# Shaping a nanobody for a Knr4/Smi1-like protein

A serine sits in a loop just beyond a helix, able to form hydrogen bonds through its hydroxyl or its backbone. It belongs to our target, a Knr4/Smi1-like domain-containing protein from Bacillales, and the binder is a nanobody. Every structure and outcome here comes from comparing computed models, and none is measured.

Target: MSIELILSSLNKRLGKEKTITIQRENGEIINVTCDWNNPVTDQELKEFSLKTSHILPKDFYAFLKLCNGGKLFSEGMDYFELFNIKEMLNYLNEYDTDINYYKSAYDKSWYMIGYYKGYGDYLFIDSEKVANCEDDYLIYVQVGDIQRLSMNFETWLDRFIVAQGARYWLW

Starting nanobody: QVQLQESGGGLVQAGGSLRLSCAASGSFSEGFLPTWYRQAPGKQREWVATMNFGGGSLYASSVEGRFTLSRDNAKNTVYLQMNSLKPEDTAVYYCNLGDFEIQYWGQGTQVTVSS

A model of the two together, with the target as the first chain:
């Protein structure tokens, strides 16, 4: 399933109001929103490449060319945020200067692409895996647990949408 | 169109050092990431290190702490300093310059580390 088809299918379900009805894992039925940012610009991509040595996988690059991040399954303070490329760059710099959180828990080849607000969980890409053309480059980080997901971003996003924002990789 | 020329390979004893060079000719943008790969006989090509022109570097876990990237902007040349070489570092080393759409490759330089 291509990134374009995944996003097109979700957008049809959202309609003009950008809302869908989902069932949470606890059985609660709620209305949530999904908002995508505008596509990444060439200037933003160049800035990322000039300021980091991190590597964007082809499927994630295709995603950014369609949507430079966004907020998914939003209700109140609960949502999954996919960072825009400037946010990705800023979080790398903050980790290097003020917070040793990254150095004490994470590999230097990792960069953060998302955050599950409400759970406090992070999604990372491993540039070493990407550079070696390996598809298992996603890492999910929770307090006290680090899980390498056996999938690329395209598969992860498709399943995340099908699971209506549930953390299905924990099941 | 960019052409890449690697040099500096050779035979060295384990524990020794070599410095590889990758000289770029032609026009290119600063958004292209200079990268080194290596390929041992019968193995898949392996990523070694990537450098941006702002000075940031990222290394494969197998070479971190032993290999260092540097560059000379005046010469459009990137260097890979390889210290504490091990027999498992034996490979053809390839320079790559590219972005998400365009890739330029050198012809490679042989590095042989004897025990």
């Amino acid at each position: 399933m291509s990134i374009e088809l995944i996003l097109s299918s979700l957008n049809k379900r959202l309609g003009k109001e950008k809302t869908i009805t989902i069932q949470r894992e606890n059985g609660e039925i709620i209305n949530v929103t999904c908002d995508w940012n505008n596509p990444v610009t060439d200037q933003e991509l160049k800035e990322f490449s000039l300021k980091t040595s991190h590597i964007l996988p082809k499927d994630f690059y295709a995603f950014l060319k369609l949507c430079n991040g966004g907020k998914l399954f939003s209700e109140g303070m609960d949502y999954f945020e996919l960072f825009n490329i400037k946010e990705m760059l800023n979080y790398l710099n903050e980790y290097d200067t003020d917070i040793n959180y990254y150095k004490s828990a994470y590999d230097k080849s990792w960069y953060m692409i998302g955050y599950y607000k409400g759970y406090g969980d992070y999604l990372f890409i491993d540039s070493e895996k990407v550079a070696n053309c390996e598809d298992d480059y996603l890492i999910y980080v929770q307090v006290g647990d680090i899980q390498r997901l056996s999938m690329n971003f395209e598969t992860w996003l498709d399943r995340f949408i099908v699971a209506q924002g549930a953390r299905y990789w924990l099941w | 169109q960019v052409q890449l020329q690697e040099s500096g390979g050779g035979l060295v004893q384990a524990g020794g050092s070599l410095r590889l060079s990758c000289a770029a000719s032609g026009s290119f943008s600063e958004g292209f990431l200079p990268t080194w790969y290596r390929q041992a006989p019968g193995k898949q090509r392996e990523w070694v290190a990537t450098m941006n022109f702002g000075g940031g570097s990222l290394y494969a876990s197998s070479v971190e702490g032993r290999f260092t990237l540097s560059r000379d902007n005046a010469k459009n040349t990137v260097y890979l300093q390889m210290n504490s070489l091990k027999p498992e570092d034996t490979a053809v080393y390839y320079c790559n310059l590219g972005d998400f759409e365009i890739q330029y490759w050198g012809q490679g330089t042989q590095v042989t580390v004897s025990s």

Numbering runs sequentially along each chain and follows no antibody scheme. Initially, the binder's CDR2 loop lies against that serine, target Ser53, while CDR1 is near target Ser49 and Leu50, and CDR3 meets target Leu56 and Tyr61. Each variant makes its swaps together on the best design so far and is compared with it.

## Gly54Lys and Phe100Tyr

Problem: Is predicted binding better after Gly54Lys and Phe100Tyr, or not?

Solution: Better, yes, and both swaps carry forward. In CDR2, Lys54 grazes target Leu50, as glycine did, and also Lys51. In CDR3, Tyr100 keeps phenylalanine's packing against target Leu56 and Tyr61. Binder Ser57 gains a backbone hydrogen bond to target Ser53, but these small changes single out neither swap.

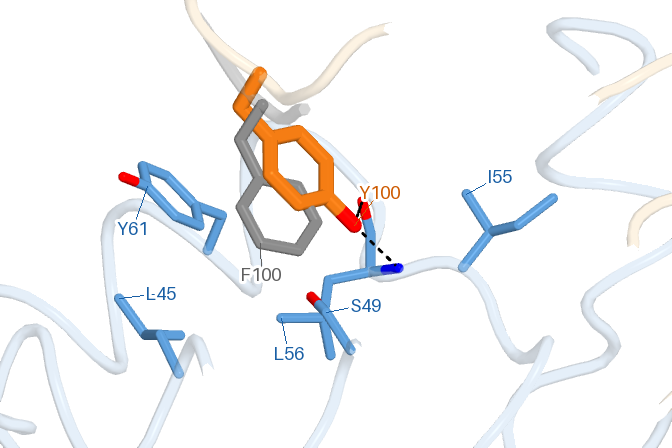
Phe100Tyr near target Leu56 and Tyr61, with the old side chain gray, the new one orange and target residues blue. Each close-up shows one of several predicted models, with close polar atoms joined by dashes; a bond that most other predictions lack is treated as absent in the text.

## Glu30Gly and Asn52Thr

Problem: Do Glu30Gly and Asn52Thr impair predicted binding?

Solution: Yes, severely, and the model cannot place the binder reliably. Glu30 in CDR1 rested against target Leu50, while Asn52 in CDR2 hydrogen-bonded to the backbone of target Lys51 and Thr52. Shorter, branched threonine may not reach those partners, though losing the glutamate could also matter.

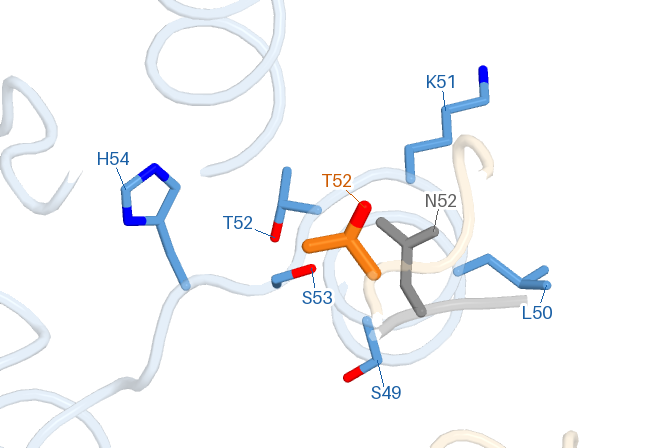
Asn52Thr, overlaid on the earlier pose, beside target Ser49 through His54.

## Gly31Leu and Ser57Ile

Problem: Could Gly31Leu and Ser57Ile give the binder a tighter hold?

Solution: No, a looser hold is predicted. Gly31 in CDR1 only brushed target Ser49, whereas leucine presses against target Lys46. Ile57 retains the backbone bond to target Ser53. The contacts offer no clear explanation.

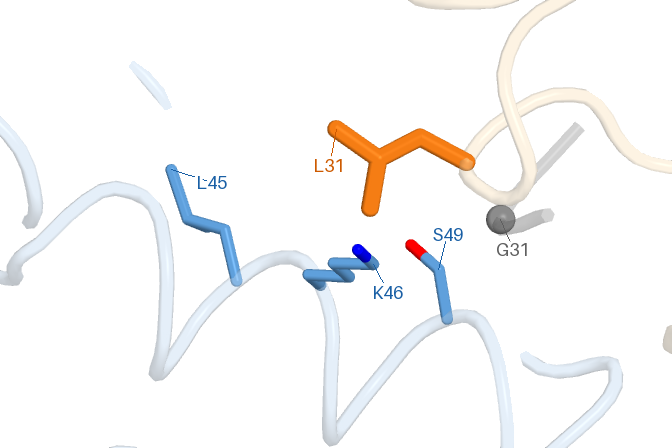
Gly31Leu beside target Leu45, Lys46 and Ser49.

## Thr50Lys and Ser57Thr

Problem: What happens to binding when the binder carries Thr50Lys and Ser57Thr?

Solution: Predicted binding deteriorates sharply, leaving no trustworthy pose. Both original CDR2 residues made backbone hydrogen bonds with target Ser53. A long, charged lysine may be hard to accommodate here, but its effect cannot be separated from that of Ser57Thr.

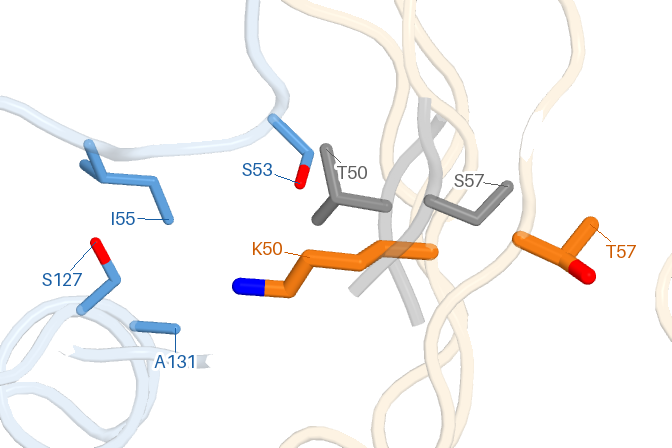
Thr50Lys and Ser57Thr with target Ser53, Ile55, Ser127 and Ala131.

## Ser29Asp and Gly56Ile

Problem: Is predicted binding better after Ser29Asp and Gly56Ile, or not?

Solution: It is better, and this becomes the best design so far. Position 29 in CDR1, previously without a steady partner, now skims target Lys46. Gly56 in CDR2 offered a backbone bond to target Ser53; isoleucine packs against target Lys51 and Thr52, plausibly covering their nonpolar carbons.

Binder Asn52 shifts its bonding from the backbone of target Lys51 to that of Ser49 and Leu50. The gain comes despite binder Leu33 leaving target Ser49 and binder Ser57 losing its bond to target Ser53.

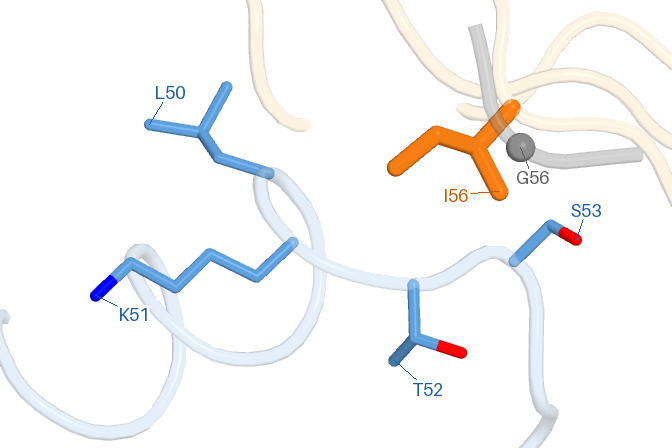
Gly56Ile beside target Leu50, Lys51, Thr52 and Ser53.

## Glu30Asp and Pro34Leu

Problem: Do Glu30Asp and Pro34Leu impair predicted binding?

Solution: No, they improve it greatly, and both are kept. Glu30 had been only glancing off target Lys46 and Leu50, but Asp30 forms a salt bridge with Lys46. The shorter side chain seems to position the same charge better. Binder Asn52 stops packing against target Thr52. Position 34 in CDR1 has no steady target contact before or after, although replacing proline could help by reshaping the loop.

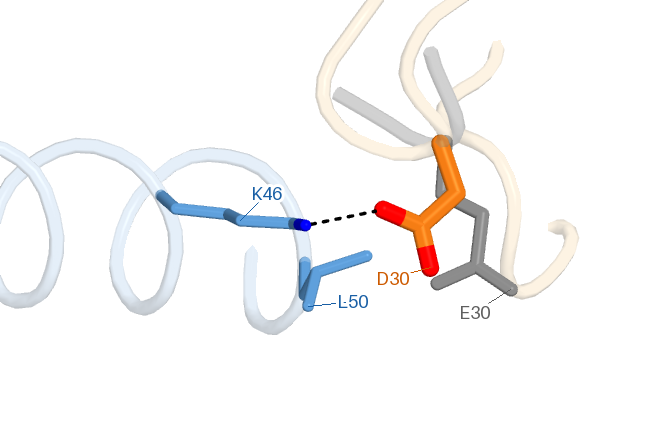
Glu30Asp with target Lys46 and Leu50.

## Asn52Phe and Glu101Trp

Problem: Could Asn52Phe and Glu101Trp give the binder a tighter hold?

Solution: No, the modelled hold is far looser, with no dependable placement. Asn52 bonded to the backbone of target Ser49, Leu50 and Thr52, which a phenyl ring cannot do. Glu101 in CDR3 hardly reached target Tyr61, so the lost amide is the likelier cause, though tryptophan's bulk may contribute.

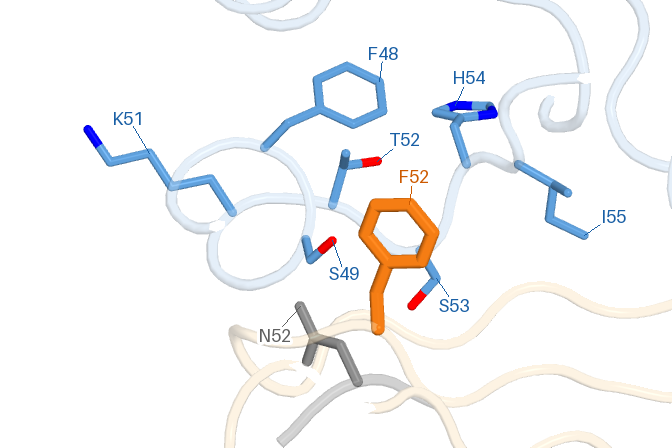
Asn52Phe, overlaid on the earlier pose, near target Ser49, Lys51, Thr52 and Ser53.

## Phe53Gly and Gly98Ala

Problem: What happens to binding when the binder carries Phe53Gly and Gly98Ala?

Solution: Predicted binding stays about level, so neither swap is adopted. Phe53 in CDR2 gives up only a faint touch on target Leu50, and position 98 in CDR3 has no steady contact either way. Binder Asp30 picks up packing with target Leu50, and binder Tyr100 with target Leu45. The Phe53 ring appears dispensable.

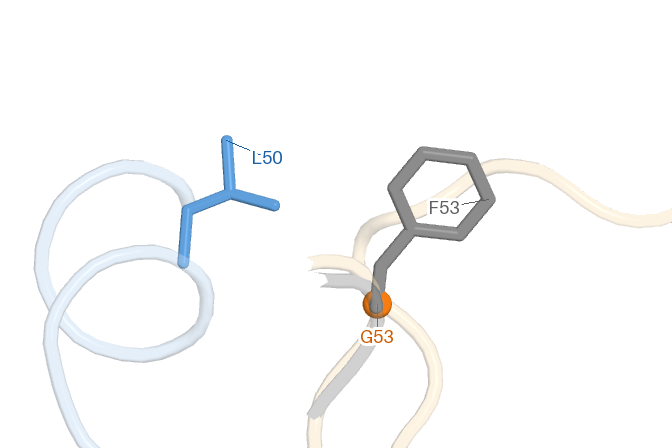
Phe53Gly beside target Leu50.

## Ile56Leu and Leu58Asn

Problem: Is predicted binding better after Ile56Leu and Leu58Asn, or not?

Solution: No, it is worse. Binder Leu56 still meets target Lys51 but loses Thr52 and the backbone bond to Ser53. At CDR2 position 58, asparagine trades leucine's packing on target Ser53 and His54 for hydrogen bonds. Binder Asn52 also loses its backbone bond to target Ser53. The new polar contacts apparently fail to compensate.

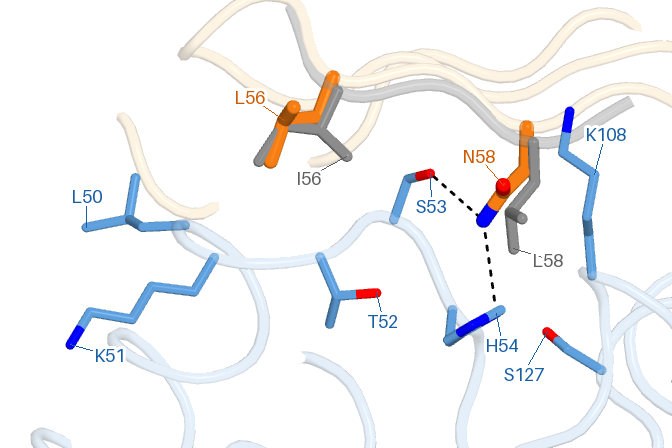
Ile56Leu and Leu58Asn with target Lys51, Thr52, Ser53 and His54.

## Asn52Leu and Leu58Trp

Problem: Do Asn52Leu and Leu58Trp impair predicted binding?

Solution: Yes, heavily, and no convincing complex emerges. Leucine is close to asparagine in size but lacks the amide that bonds to the target backbone. Tryptophan may also crowd the space Leu58 filled against target Ser53 and His54.

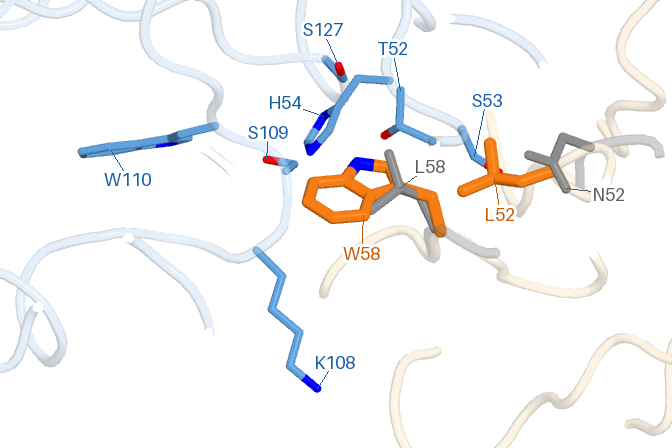
Leu58Trp and Asn52Leu, overlaid on the earlier pose, near target Thr52, Ser53, His54 and Lys108.

## Asn52Gln and Tyr100Val

Problem: Could Asn52Gln and Tyr100Val give the binder a tighter hold?

Solution: No, the predicted hold loosens. Gln52 keeps bonds to target Leu50 and Ser53, loses the one to Ser49, and packs on Thr52 instead of bonding to it. Its amide may simply reach too far. Val100 keeps target Tyr61 but exchanges target Leu56 for Lys58.

Elsewhere, binder Lys54 and Ile56 lose packing on target Leu50 and Thr52, respectively, while binder Gly31 gains a backbone bond to target Ser49 and binder Glu101 settles against target Tyr61.

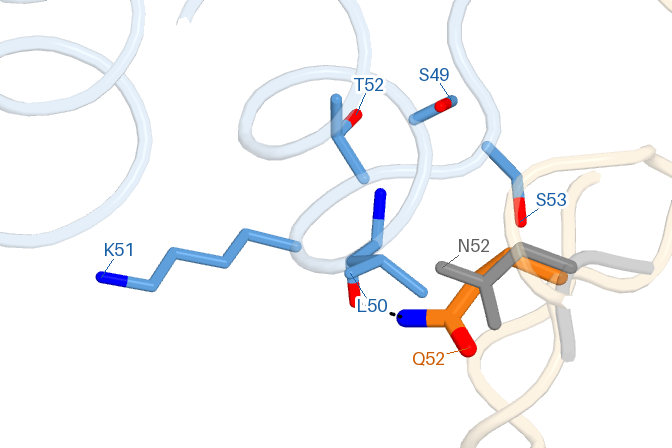
Asn52Gln beside target Ser49 through Ser53.

## Ser57Tyr and Leu58Ala

Problem: What happens to binding when the binder carries Ser57Tyr and Leu58Ala?

Solution: Binding is expected to deteriorate. Tyr57, like serine, only grazes target Ser53. Ala58 scarcely reaches that residue and leaves target His54, while binder Asn52 and Ile56 lose their backbone bonds to target Ser53. Leu58 may therefore help seat the whole loop.

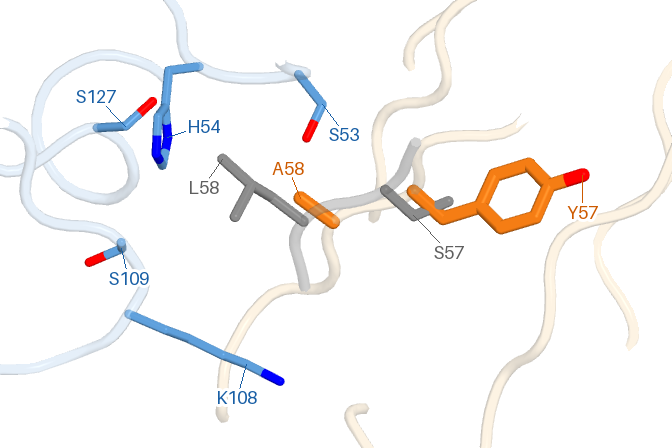
Leu58Ala and Ser57Tyr near target Ser53, His54 and Lys108.

## Ile56Val and Ser57Asp

Problem: Is predicted binding better after Ile56Val and Ser57Asp, or not?

Solution: Not better; it is essentially unchanged, and the best design so far stands. Val56 loses target Lys51 but keeps Thr52 and the backbone bond to Ser53, which Asp57 still only brushes. Binder Thr50 gains packing on target Ser53, and binder Leu58 on target Lys108 and Ser109. Valine branches next to the backbone like isoleucine, perhaps preserving the fit.

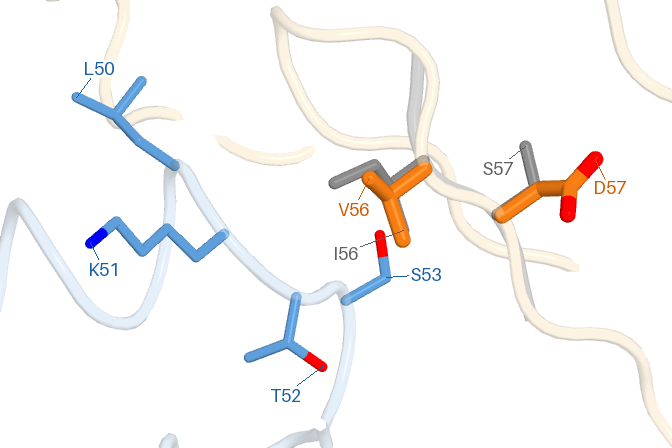
Ile56Val and Ser57Asp beside target Lys51, Thr52 and Ser53.

## Ser57Arg and Tyr100Gln

Problem: Do Ser57Arg and Tyr100Gln impair predicted binding?

Solution: No, it is left about intact, though neither swap is kept. Arg57 remains marginal to target Ser53. Gln100 packs on target Leu56 and Tyr61 as tyrosine did, suggesting that a ring is optional. Binder Gly31 again gains a backbone bond to target Ser49, and binder Glu101 rests on target Tyr61.

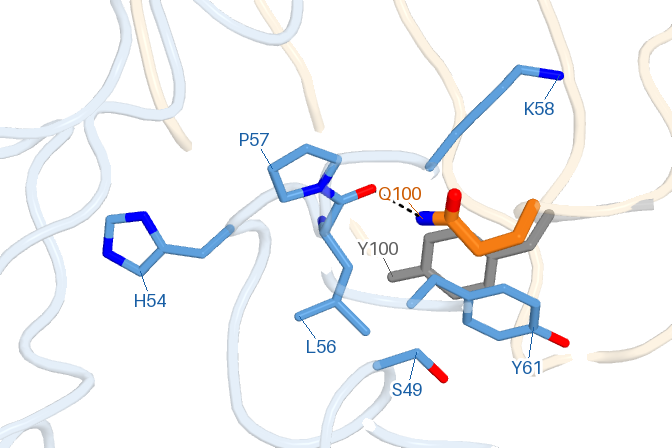
Tyr100Gln with target Leu56, Pro57, Lys58 and Tyr61.

## Asn52Arg and Ile56Leu

Problem: Could Asn52Arg and Ile56Leu give the binder a tighter hold?

Solution: No, a much looser hold is predicted, and the pose becomes uncertain. Arginine can donate hydrogen bonds but is probably too long for Asn52's place against the target backbone. Ile56Leu, which replaces the side chain lying on target Lys51 and Thr52, allowed a pose earlier, so suspicion falls mainly on arginine.

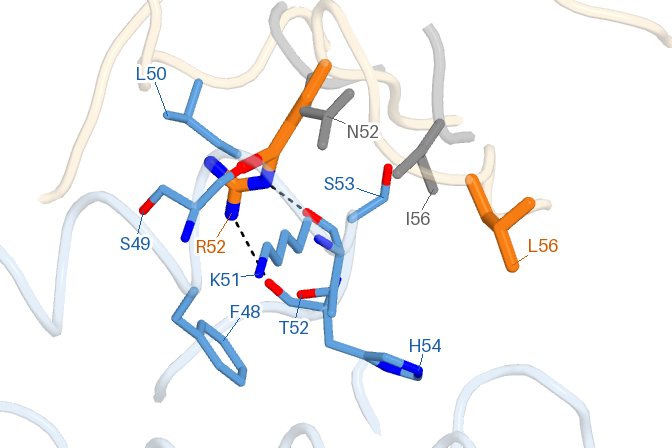
Asn52Arg and Ile56Leu beside target Ser49 through His54.

## Asp30Gly and Gly31Asp

Problem: What happens to binding when the binder carries Asp30Gly and Gly31Asp?

Solution: Modelled binding deteriorates. Gly30 gives up the salt bridge to target Lys46 and merely skims target Leu50. Asp31 packs against that lysine, which glycine only brushed, but forms no salt bridge. Binder Asp29, which pairs with Lys46 in the best design so far, loses its bridge too. The charge's exact position seems to matter.

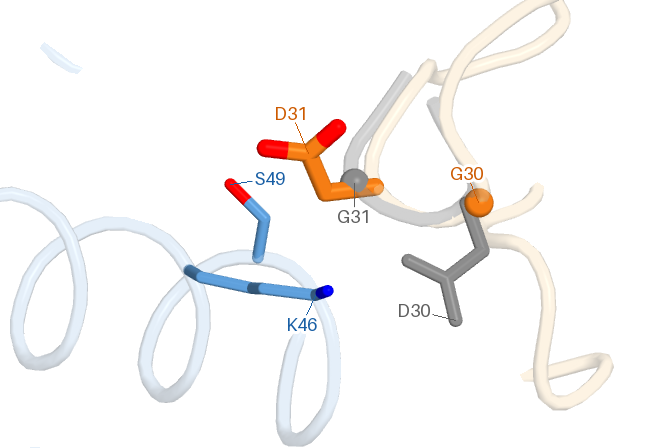
Gly31Asp and Asp30Gly with target Lys46 and Ser49.

## Asp30Leu and Leu58Val

Problem: Is predicted binding better after Asp30Leu and Leu58Val, or not?

Solution: No, it is far worse. Uncharged Leu30 cannot pair with target Lys46 and only grazes target Leu50. Val58 keeps target Ser53 but falls short of His54, although binder Thr50 gains packing on Ser53. Weakening separate parts of the interface at once may explain the large drop.

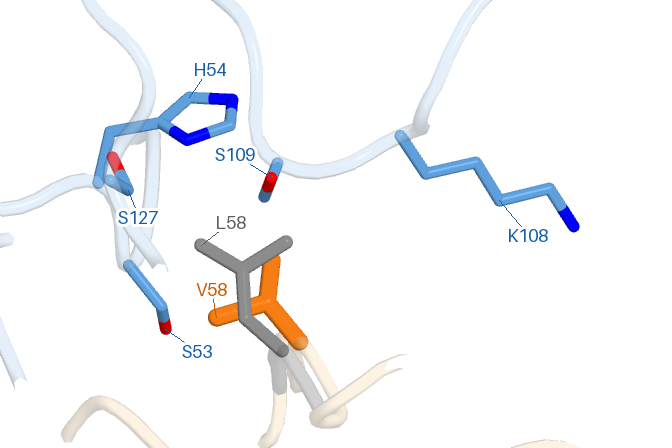
Leu58Val near target Ser53, His54 and Lys108.

## Gly31Leu and Leu58His

Problem: Do Gly31Leu and Leu58His impair predicted binding?

Solution: Yes, greatly. Leu31 presses on target Lys46, which glycine only brushed, and binder Asp29 and Asp30 lose their salt bridges to it, possibly through crowding. His58 packs and hydrogen-bonds with target Ser53 but loses His54, while binder Asn52 loses its backbone bond to Ser53.

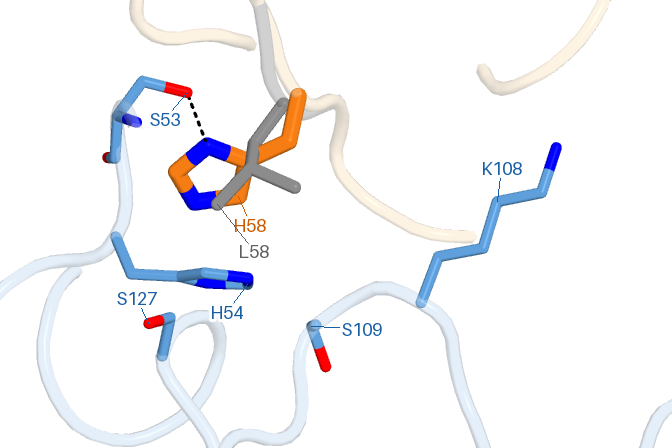
Leu58His near target Ser53, His54 and Lys108.

## What this target wants

The best design overall carries Ser29Asp, Glu30Asp, Pro34Leu, Gly54Lys, Gly56Ile and Phe100Tyr. It is predicted to bind far better than the start, with a confidently modelled interface.

Final nanobody: QVQLQESGGGLVQAGGSLRLSCAASGSFDDGFLLTWYRQAPGKQREWVATMNFKGISLYASSVEGRFTLSRDNAKNTVYLQMNSLKPEDTAVYYCNLGDYEIQYWGQGTQVTVSS

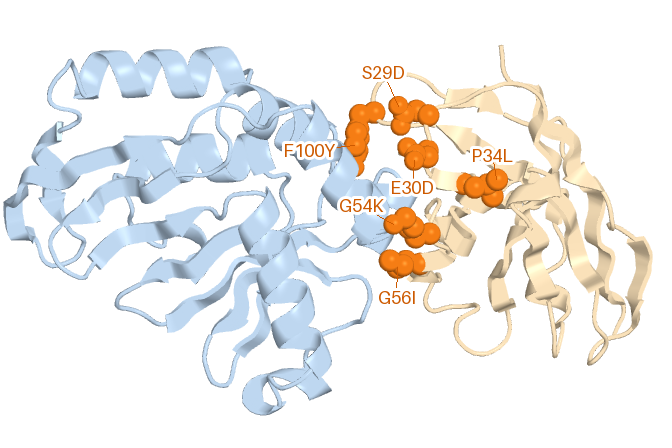
The final complex, with the target pale blue, the binder pale orange and side chains that differ from the start as orange spheres.

Because the swaps come in pairs, preferences at single positions remain inferences. In CDR1, the predictions favor aspartates at 29 and 30 facing target Lys46, with glycine at 31 leaving them room.

In CDR2, they favor asparagine's short amide at 52 against the target backbone from Ser49 to Ser53, isoleucine or valine at 56 against target Thr52, and leucine at 58 against target Ser53 and His54. Binder Lys54 rests on target Leu50. In CDR3, position 100 suits a side chain that reaches both target Leu56 and Tyr61, as tyrosine and glutamine do.

The framework contributes contacts that no swap tests: binder Trp47 meets target Glu128, Ala131 and Asn132, binder Ser61 hydrogen-bonds to target Glu128, and binder Glu64 pairs with target Lys108.

Binder position 53 appears to tolerate glycine, and 57 either charge. The predictions argue against replacing Asn52 or Leu58, removing the charge at 30, enlarging Gly31 and, less certainly, putting lysine at 50 or leucine at 56.